# Mutating a nanobody against a bacterial DUF192 domain-containing protein

Target, a bacterial DUF192 domain-containing protein: MRRLSAFLFCFLLAGPVAAEPALRQLEVSGHVLNVEVAHTQPARARGLMFRQSLPENSGMLFVFPQAGPHSMWMMNTDIPLSVAFLDERGVVLNIAGMMPRTATAHRSAGSAKYALEMNIGWFTARNIKAGTKVTGLDKVPAAE

Starting nanobody, numbered sequentially along the chain: EVQLVESGGGLVQAGGSLRLSCVASGIIISGNTMAWYRQPPGNERDWVATIVKDLIVYADSVKGRFTVSRDNAKNTLYLQMNSLEPEDTATYYCWDNNNKIWGQGTLVTVSS

The two are predicted to dock like this:
């Protein structure tokens, strides 16, 4: 009967600092959503690339360093998405559908500070349109 | 064999209408996220519209002119195209996002 010693490296590891996504709860038209926050250049460049799915009320909030005209792309992104561009106050400027396997740039209709990506149709299903205000942005990390 | 087969393309005058069909075999498309794309001659593929459950989302360039519907009994996705313009000339493709399958495409030519 052989006794087996699993070499256990559980010692590590009583206090590692895991890098968790910066998660924030937002609200729009009475609907709650939870977003990963892309506030650094690498996080914005990566976006939702290589993700296979999002939970129904989950998404990503892009924080731009400067308010201004911005564009979003779907390079290497396999999730059908809708993007809402938001001004500095969190007011929706425009909403566009962004589908996998396209190179189309989707532009803000004005001076955007944020882009909010959700599953395709999320805004439409909730009757969220340009002029609607997203709240909860006051606690979102500033862009880097 | 799993496939999507588009039909209904052809030559039409500007202002006219066409209805495209995408018939699925080997899979059931009811409840799937399905989309229409188009590729204009010499250009990159553009998104046209997506149906997700009972909701339809359109590209701005076709909103108000194109309508997507799905007949679950016939396992068929439709694209009704009205008020066609020369800029709508393209090969139109059906896409099943759940199964990651393209159809073969159907050519639509809109003449002025």
């Amino acid at each position: 009967m052989r006794r087996l010693s699993a070499f256990l490296f559980c010692f590590l590891l009583a206090g590692p600092v895991a890098a968790e996504p910066a998660l924030r709860q937002l609200e729009v038209s009475g609907h709650v959503l939870n977003v990963e926050v892309a506030h650094t250049q690498p996080a914005r460049a990566r976006g939702l690339m290589f993700r296979q799915s999002l939970p129904e009320n989950s998404g990503m909030l892009f924080v731009f360093p400067q308010a201004g005209p911005h564009s979003m792309w779907m390079m290497n992104t396999d999730i059908p998405l809708s993007v809402a561009f938001l001004d500095e106050r969190g007011v929706v400027l425009n909403i566009a559908g962004m589908m996998p396997r396209t190179a189309t740039a989707h532009r803000s209709a004005g001076s955007a500070k944020y882009a909010l990506e959700m599953n395709i149709g999320w805004f439409t299903a909730r009757n969220i349109k340009a002029g609607t205000k997203v709240t909860g942005l006051d606690k979102v990390p500033a862009a880097e | 064999e799993v496939q999507l087969v588009e039909s209904g393309g052809g030559l039409v005058q500007a202002g006219g209408s066409l209805r495209l069909s995408c018939v699925a075999s080997g899979i059931i498309i009811s409840g799937n996220t399905m989309a229409w794309y188009r590729q204009p001659p010499g250009n990159e593929r553009d998104w046209v519209a997506t149906i997700v459950k009972d909701l339809i989302v359109y590209a701005d360039s076709v909103k108000g002119r194109f309508t997507v519907s799905r007949d679950n009994a016939k396992n068929t996705l439709y694209l009704q195209m009205n008020s066609l313009e020369p800029e709508d000339t393209a090969t139109y493709y059906c896409w099943d996002n759940n199964n990651k399958i393209w159809g073969q495409g159907t050519l639509v030519t809109v003449s002025s």

Every structure and binding outcome here is computed rather than measured.

## Asn97Tyr

Q: The binder's Asn97, in CDR3, rests against Pro80 in a target loop. Is Asn97Tyr harmful or helpful?

A: Helpful, by prediction, and it becomes the running best. Tyr97 keeps the Pro80 contact, and the binder's Trp95 now meets the target's Pro100. Tyrosine may offer proline a broader surface while retaining a polar tip.

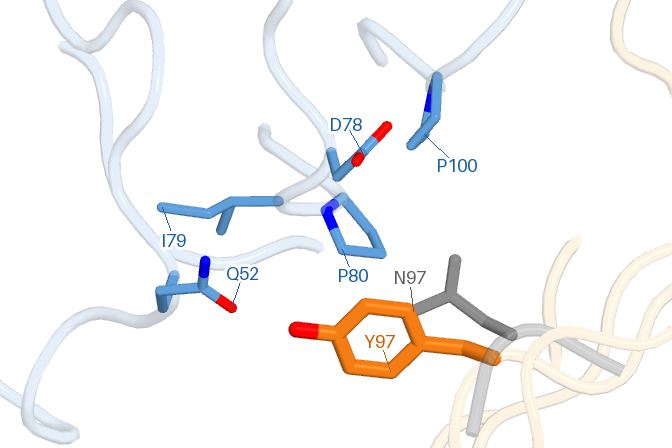
Asn97Tyr near Asp78, Pro80 and Pro100, with the old side chain gray, the new one orange and target residues blue. Throughout, dashed lines are the polar contacts of just the one model drawn; only those that persist from model to model count as bonds in the text.

## Asn98Lys

Q: The binder's Asn98, also in CDR3, has no lasting target contact. Is Asn98Lys better, worse or the same as the running best?

A: About the same in the model, so it is not kept. Lysine finds no steady partner either, which probably explains why the added charge matters little.

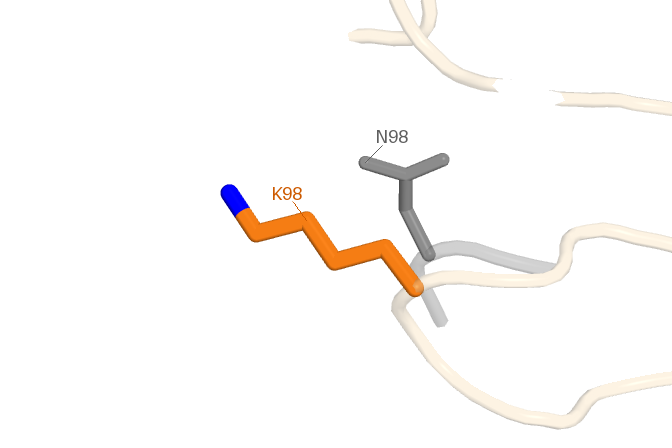
Asn98Lys, with no target residue close enough to draw.

## Leu55Tyr + Tyr97Phe

Q: The binder's Leu55, in CDR2, lies against the target's Gly121 and helical Thr124 and Ala125, while Tyr97 touches Pro80. Does Leu55Tyr + Tyr97Phe disrupt association?

A: Yes, predicted association is badly disrupted, and the pair is dropped. No reliable pose emerges. Crowding at 55 or the missing hydroxyl at 97 could be responsible, but this design cannot separate them.

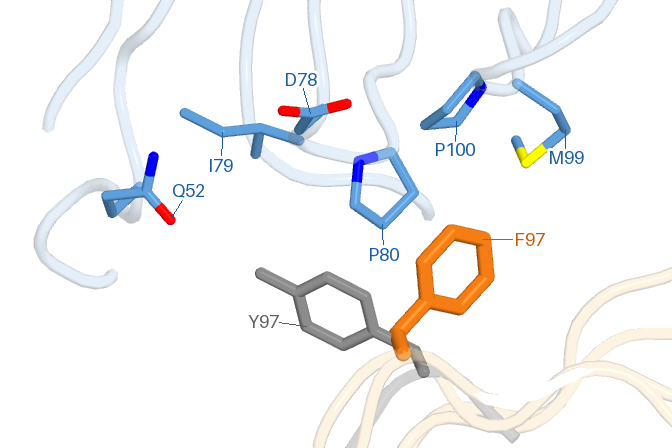
The Tyr97Phe mutation near the target's Asp78, Pro80 and Pro100.

## Trp95Leu

Q: The binder's Trp95, in CDR3, touches the target's Pro80, Met99 and Pro100. Is complex formation favoured or disfavoured by Trp95Leu?

A: Strongly disfavoured in the prediction, which cannot place the binder confidently. Leucine is hydrophobic too, but probably too small to span three residues as tryptophan's double ring does. Trp95 stays.

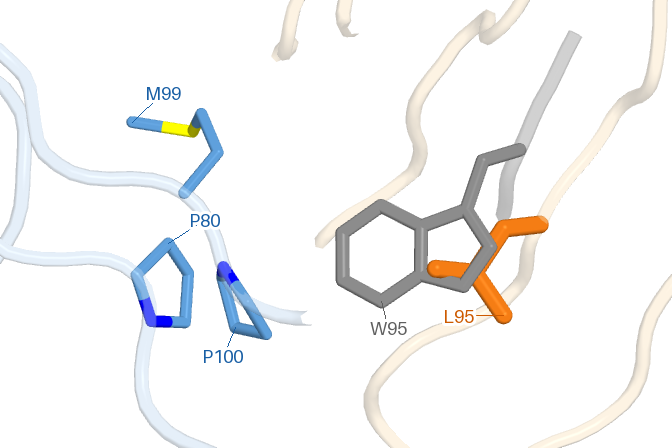
Trp95Leu beside the target's Pro80, Met99 and Pro100.

## Leu55Arg

Q: The binder's Leu55 sits on the target's Gly121, Thr124 and Ala125. Is Leu55Arg expected to keep, gain or lose binding?

A: It is expected to lose a great deal, with no dependable pose, and is discarded. A long, charged side chain plausibly suits this patch of small, uncharged residues poorly.

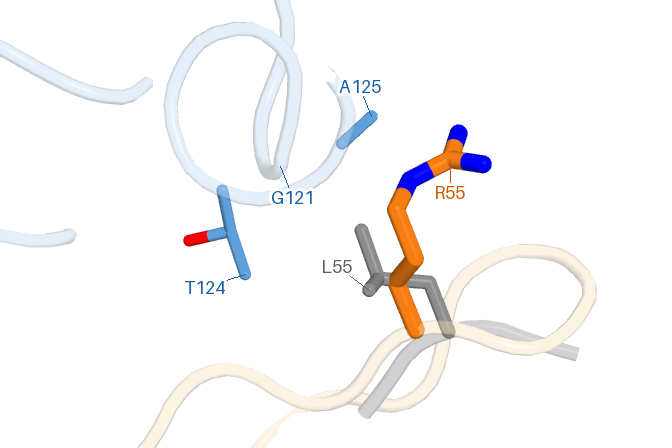
Leu55Arg beside the target's Gly121, Thr124 and Ala125.

## Tyr97Phe

Q: The binder's Tyr97 leans on the target's Pro80. Does binding survive Tyr97Phe intact?

A: No, predicted binding weakens and the pose becomes uncertain, so Tyr97 stays. Only the hydroxyl is gone, which suggests it matters, though no hydrogen bond in the running best explains why. The drop is smaller than with Leu55Tyr + Tyr97Phe, implying that Tyr55 added a cost of its own.

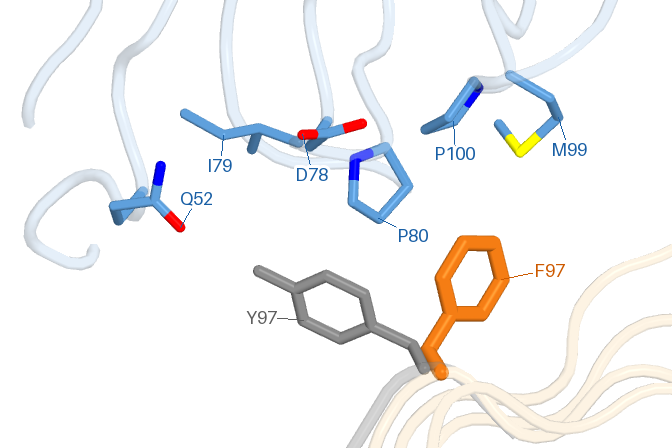
Tyr97Phe near the target's Asp78, Pro80 and Pro100.

## Trp95Lys

Q: The binder's Trp95 covers the target's Pro80, Met99 and Pro100. Is Trp95Lys harmful or helpful?

A: Very harmful, apparently: the model finds no convincing complex, and Trp95 remains. Like leucine, lysine lacks a broad aromatic face, and it would also bring charge to a nonpolar surface.

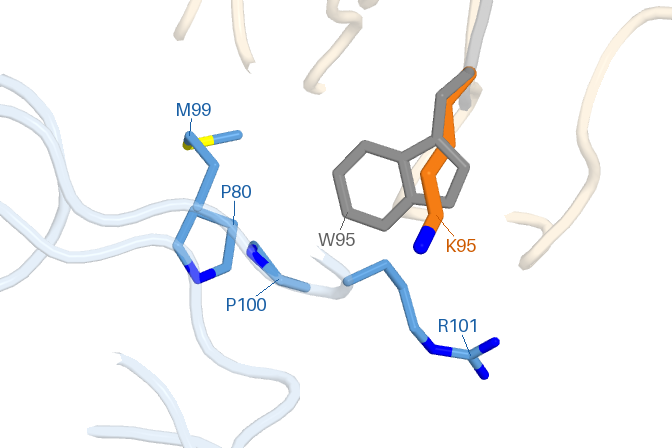
Trp95Lys laid onto the earlier design's pose, near the target's Pro80, Met99, Pro100 and Arg101.

## Val57Phe + Lys100Tyr

Q: The binder's Val57, in CDR2, contacts the target's Ile120, and its Lys100, in CDR3, grazes Asp78. Is Val57Phe + Lys100Tyr better, worse or the same as the running best?

A: Much worse in the prediction, with no settled pose, so neither is kept. Phenylalanine may crowd Ile120, or removing lysine may cost an attraction to Asp78. The blame cannot be divided.

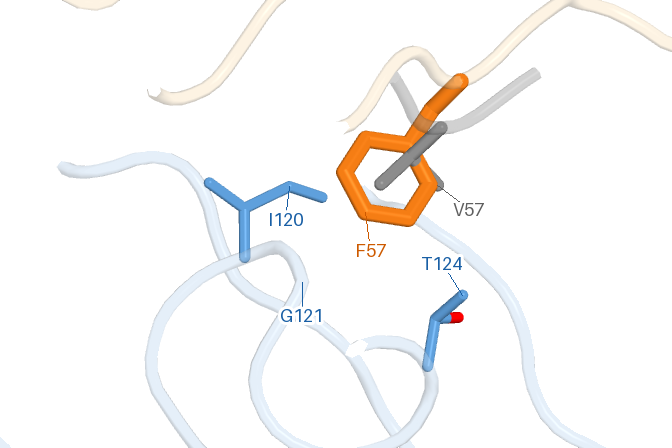
The Val57Phe mutation near the target's Ile120, Gly121 and Thr124.

## Val52Leu

Q: The binder's Val52, in CDR2, only brushes the target's Ile120. Does Val52Leu disrupt association?

A: Yes, severely in the model, which loses any trustworthy pose. So light a contact does not explain this, though valine's compact shape may help support CDR2. Val52 stays.

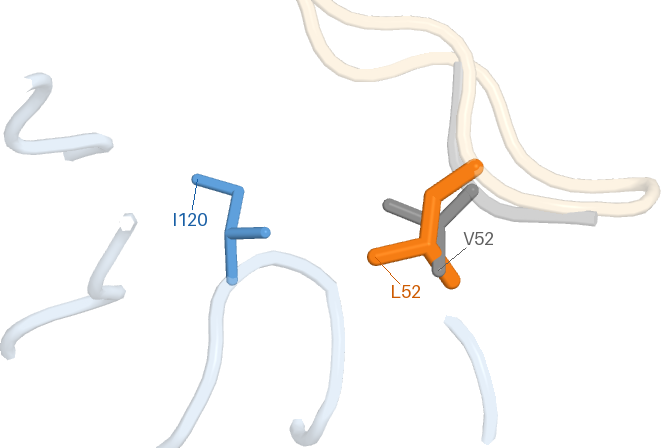
Val52Leu beside the target's Ile120.

## Ala35Val + Thr50Phe

Q: The binder's Ala35, in CDR1, skims the target's Met99, while Thr50, in CDR2, sits against Met99 and Ile120. Is complex formation favoured or disfavoured by Ala35Val + Thr50Phe?

A: Heavily disfavoured by prediction, and the pair is set aside with no reliable pose. Both mutations add bulk around Met99 and may leave it too little room, but neither is tested alone.

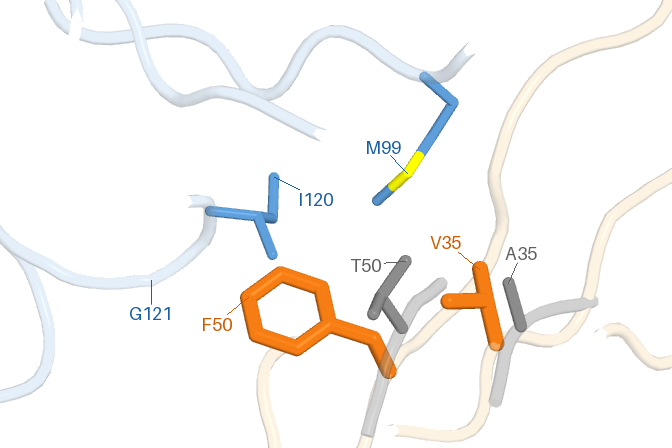
Ala35Val + Thr50Phe near the target's Met99, Ile120 and Gly121.

## Leu55Ala

Q: The binder's Leu55 meets the target's Gly121, Thr124 and Ala125. Is Leu55Ala expected to keep, gain or lose binding?

A: It is expected to gain, and becomes the running best. Alanine reaches the same three residues with just a methyl group. This spot probably has little room, which would also fit the results with tyrosine and arginine.

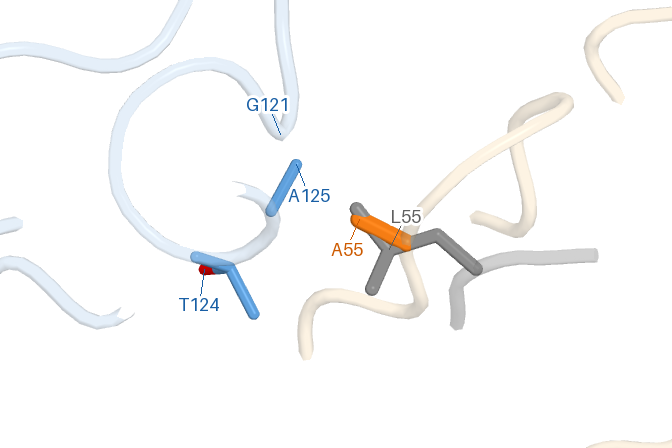
Leu55Ala beside the target's Gly121, Thr124 and Ala125.

## Tyr97Arg

Q: The binder's Tyr97 still rests on the target's Pro80. Does binding survive Tyr97Arg intact?

A: No, computed binding falls sharply, without a credible pose, and Tyr97 remains. The target's Asp78 is nearby, but a positive charge does not appear to replace tyrosine's combination of ring and hydroxyl.

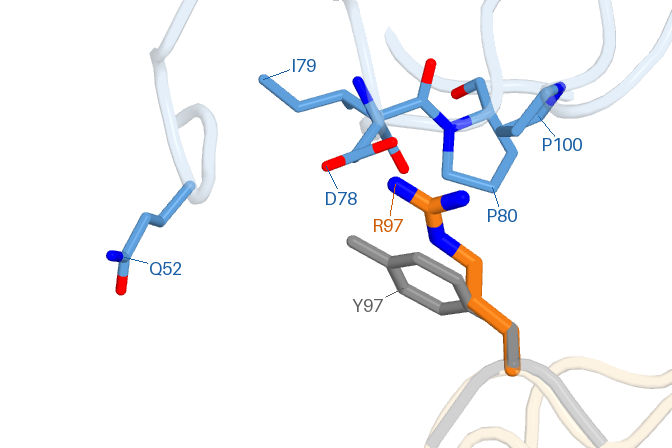
Tyr97Arg laid onto the earlier design's pose, near the target's Asp78, Pro80 and Pro100.

## Thr33Ile + Ile56Leu

Q: The binder's Thr33, in CDR1, lightly touches the target's Pro80 and Ile120, and Ile56, in CDR2, grazes Thr124. Is Thr33Ile + Ile56Leu harmful or helpful?

A: Helpful, by prediction, and both join the running best. The new residues make the same faint contacts, while the binder's Thr50 loses its contact with Ile120, so the contacts do not explain the gain. Isoleucine may suit nonpolar Pro80 and Ile120, but neither mutation can be credited alone.

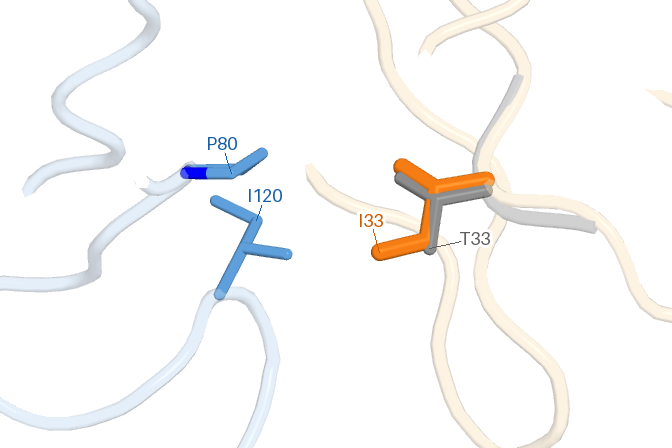
The Thr33Ile mutation near the target's Pro80 and Ile120.

## Ala55Leu

Q: The binder's Ala55 lies against the target's Gly121, Thr124 and Ala125. Is Ala55Leu better, worse or the same as the running best?

A: Far worse in the model, so Ala55 stays. Leucine touches the same residues, and the binder's Tyr97 even gains a hydrogen bond to the target's Asp78 backbone. The contacts do not account for the loss, but it agrees with a preference for a small side chain here.

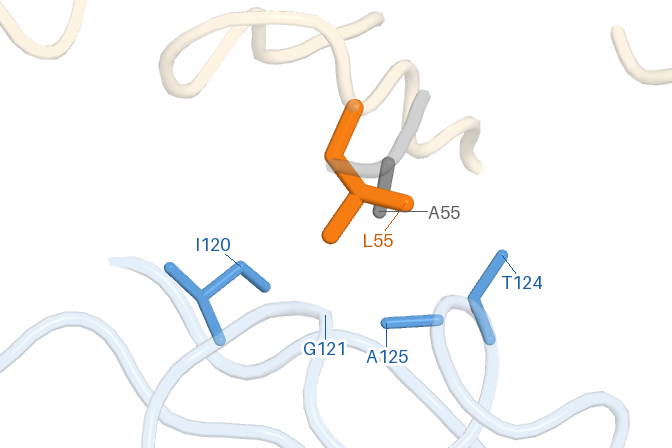
Ala55Leu near the target's Ile120, Gly121, Thr124 and Ala125.

## Ala55Ser

Q: The binder's Ala55 presents its methyl group to the target's Gly121, Thr124 and Ala125. Does Ala55Ser disrupt association?

A: Yes, predicted association weakens, though less than with leucine, and Ala55 is retained. Serine touches Thr124 and hydrogen-bonds to the backbones of Gly121 and Ala125. Those bonds may not repay the cost of stripping water from its hydroxyl.

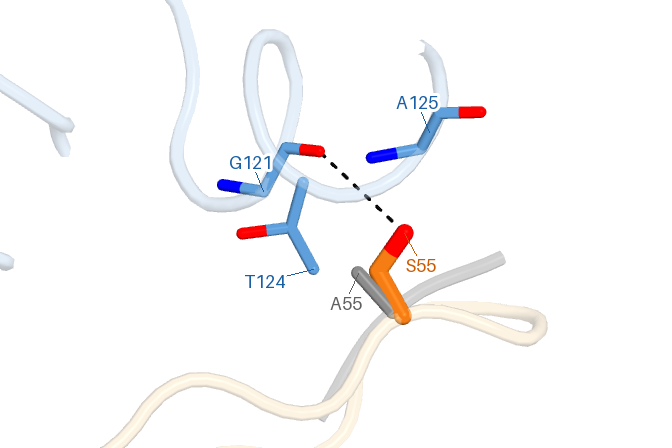
Ala55Ser beside the target's Gly121, Thr124 and Ala125.

## Val52Phe + Tyr97Thr

Q: The binder's Val52 brushes the target's Ile120 and Gly121, and Tyr97 contacts Pro80. Is complex formation favoured or disfavoured by Val52Phe + Tyr97Thr?

A: Strongly disfavoured in the prediction, with no clear pose, so both are dropped. Either could be responsible: enlarging Val52 and replacing Tyr97 have each been costly with other substitutions.

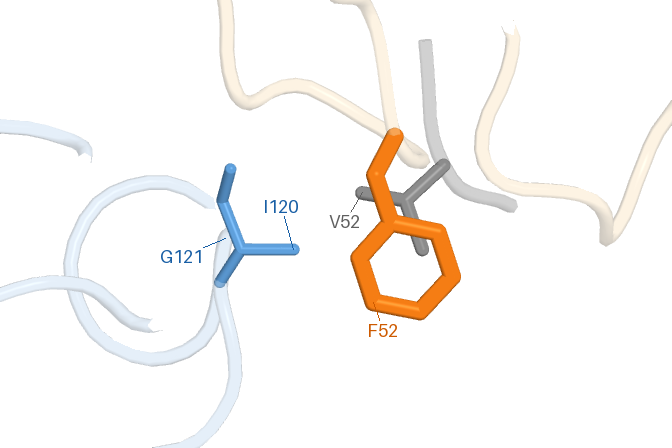
The Val52Phe mutation near the target's Ile120 and Gly121.

## Val57Ser

Q: The binder's Val57 presses against the target's Ile120. Is Val57Ser expected to keep, gain or lose binding?

A: It is expected to lose heavily, and the model cannot settle on a pose. Small, polar serine probably cannot replace valine's hydrophobic contact with isoleucine. Val57 stays.

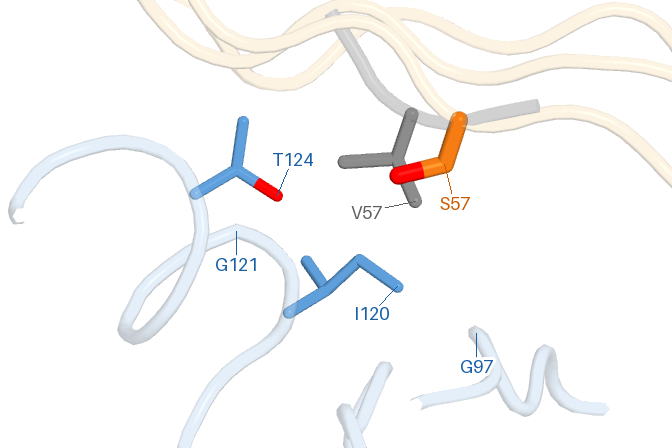
Val57Ser near the target's Gly97, Ile120, Gly121 and Thr124.

## The final design

The best design overall carries Thr33Ile + Leu55Ala + Ile56Leu + Asn97Tyr. It is predicted to bind far better than the start, with a confidently modelled interface.

Final sequence: EVQLVESGGGLVQAGGSLRLSCVASGIIISGNIMAWYRQPPGNERDWVATIVKDALVYADSVKGRFTVSRDNAKNTLYLQMNSLEPEDTATYYCWDYNNKIWGQGTLVTVSS

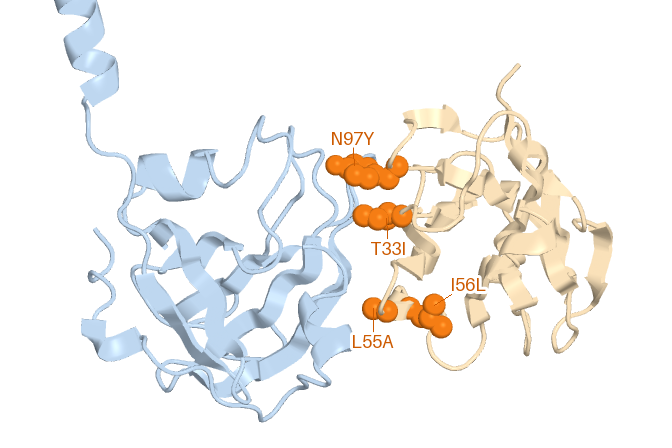
The whole final complex, with the target pale blue, the binder pale orange and side chains that differ from the start as orange spheres.

## What this target wants

The predictions favour aromatic CDR3 residues against the target's proline-bearing loops: Trp95 on Met99 and Pro100, and Tyr97, hydroxyl included, on Pro80. In CDR2 they favour compact, nonpolar side chains: Ala55 against Gly121, Thr124 and Ala125, Val57 against Ile120, and Val52 close by. Ile33 and Leu56 are supported only as a pair.

The binder's Thr50 touches Met99, and framework residues complete the modelled interface. Tyr37 hydrogen-bonds to the target's Pro100 backbone and touches Thr102, Trp47 covers the target's Gly97 and Met99, and Trp102 rests on Arg101. These three framework residues are never mutated, so their requirements are untested.

The predictions argue against charge at binder positions 55, 95 and 97, extra bulk at 52 and 55, shrinking Trp95, serine at 55 or 57, and enlarging 35 and 50 together. They also caution against chasing hydrogen bonds, since both designs that gain them are predicted to bind less well.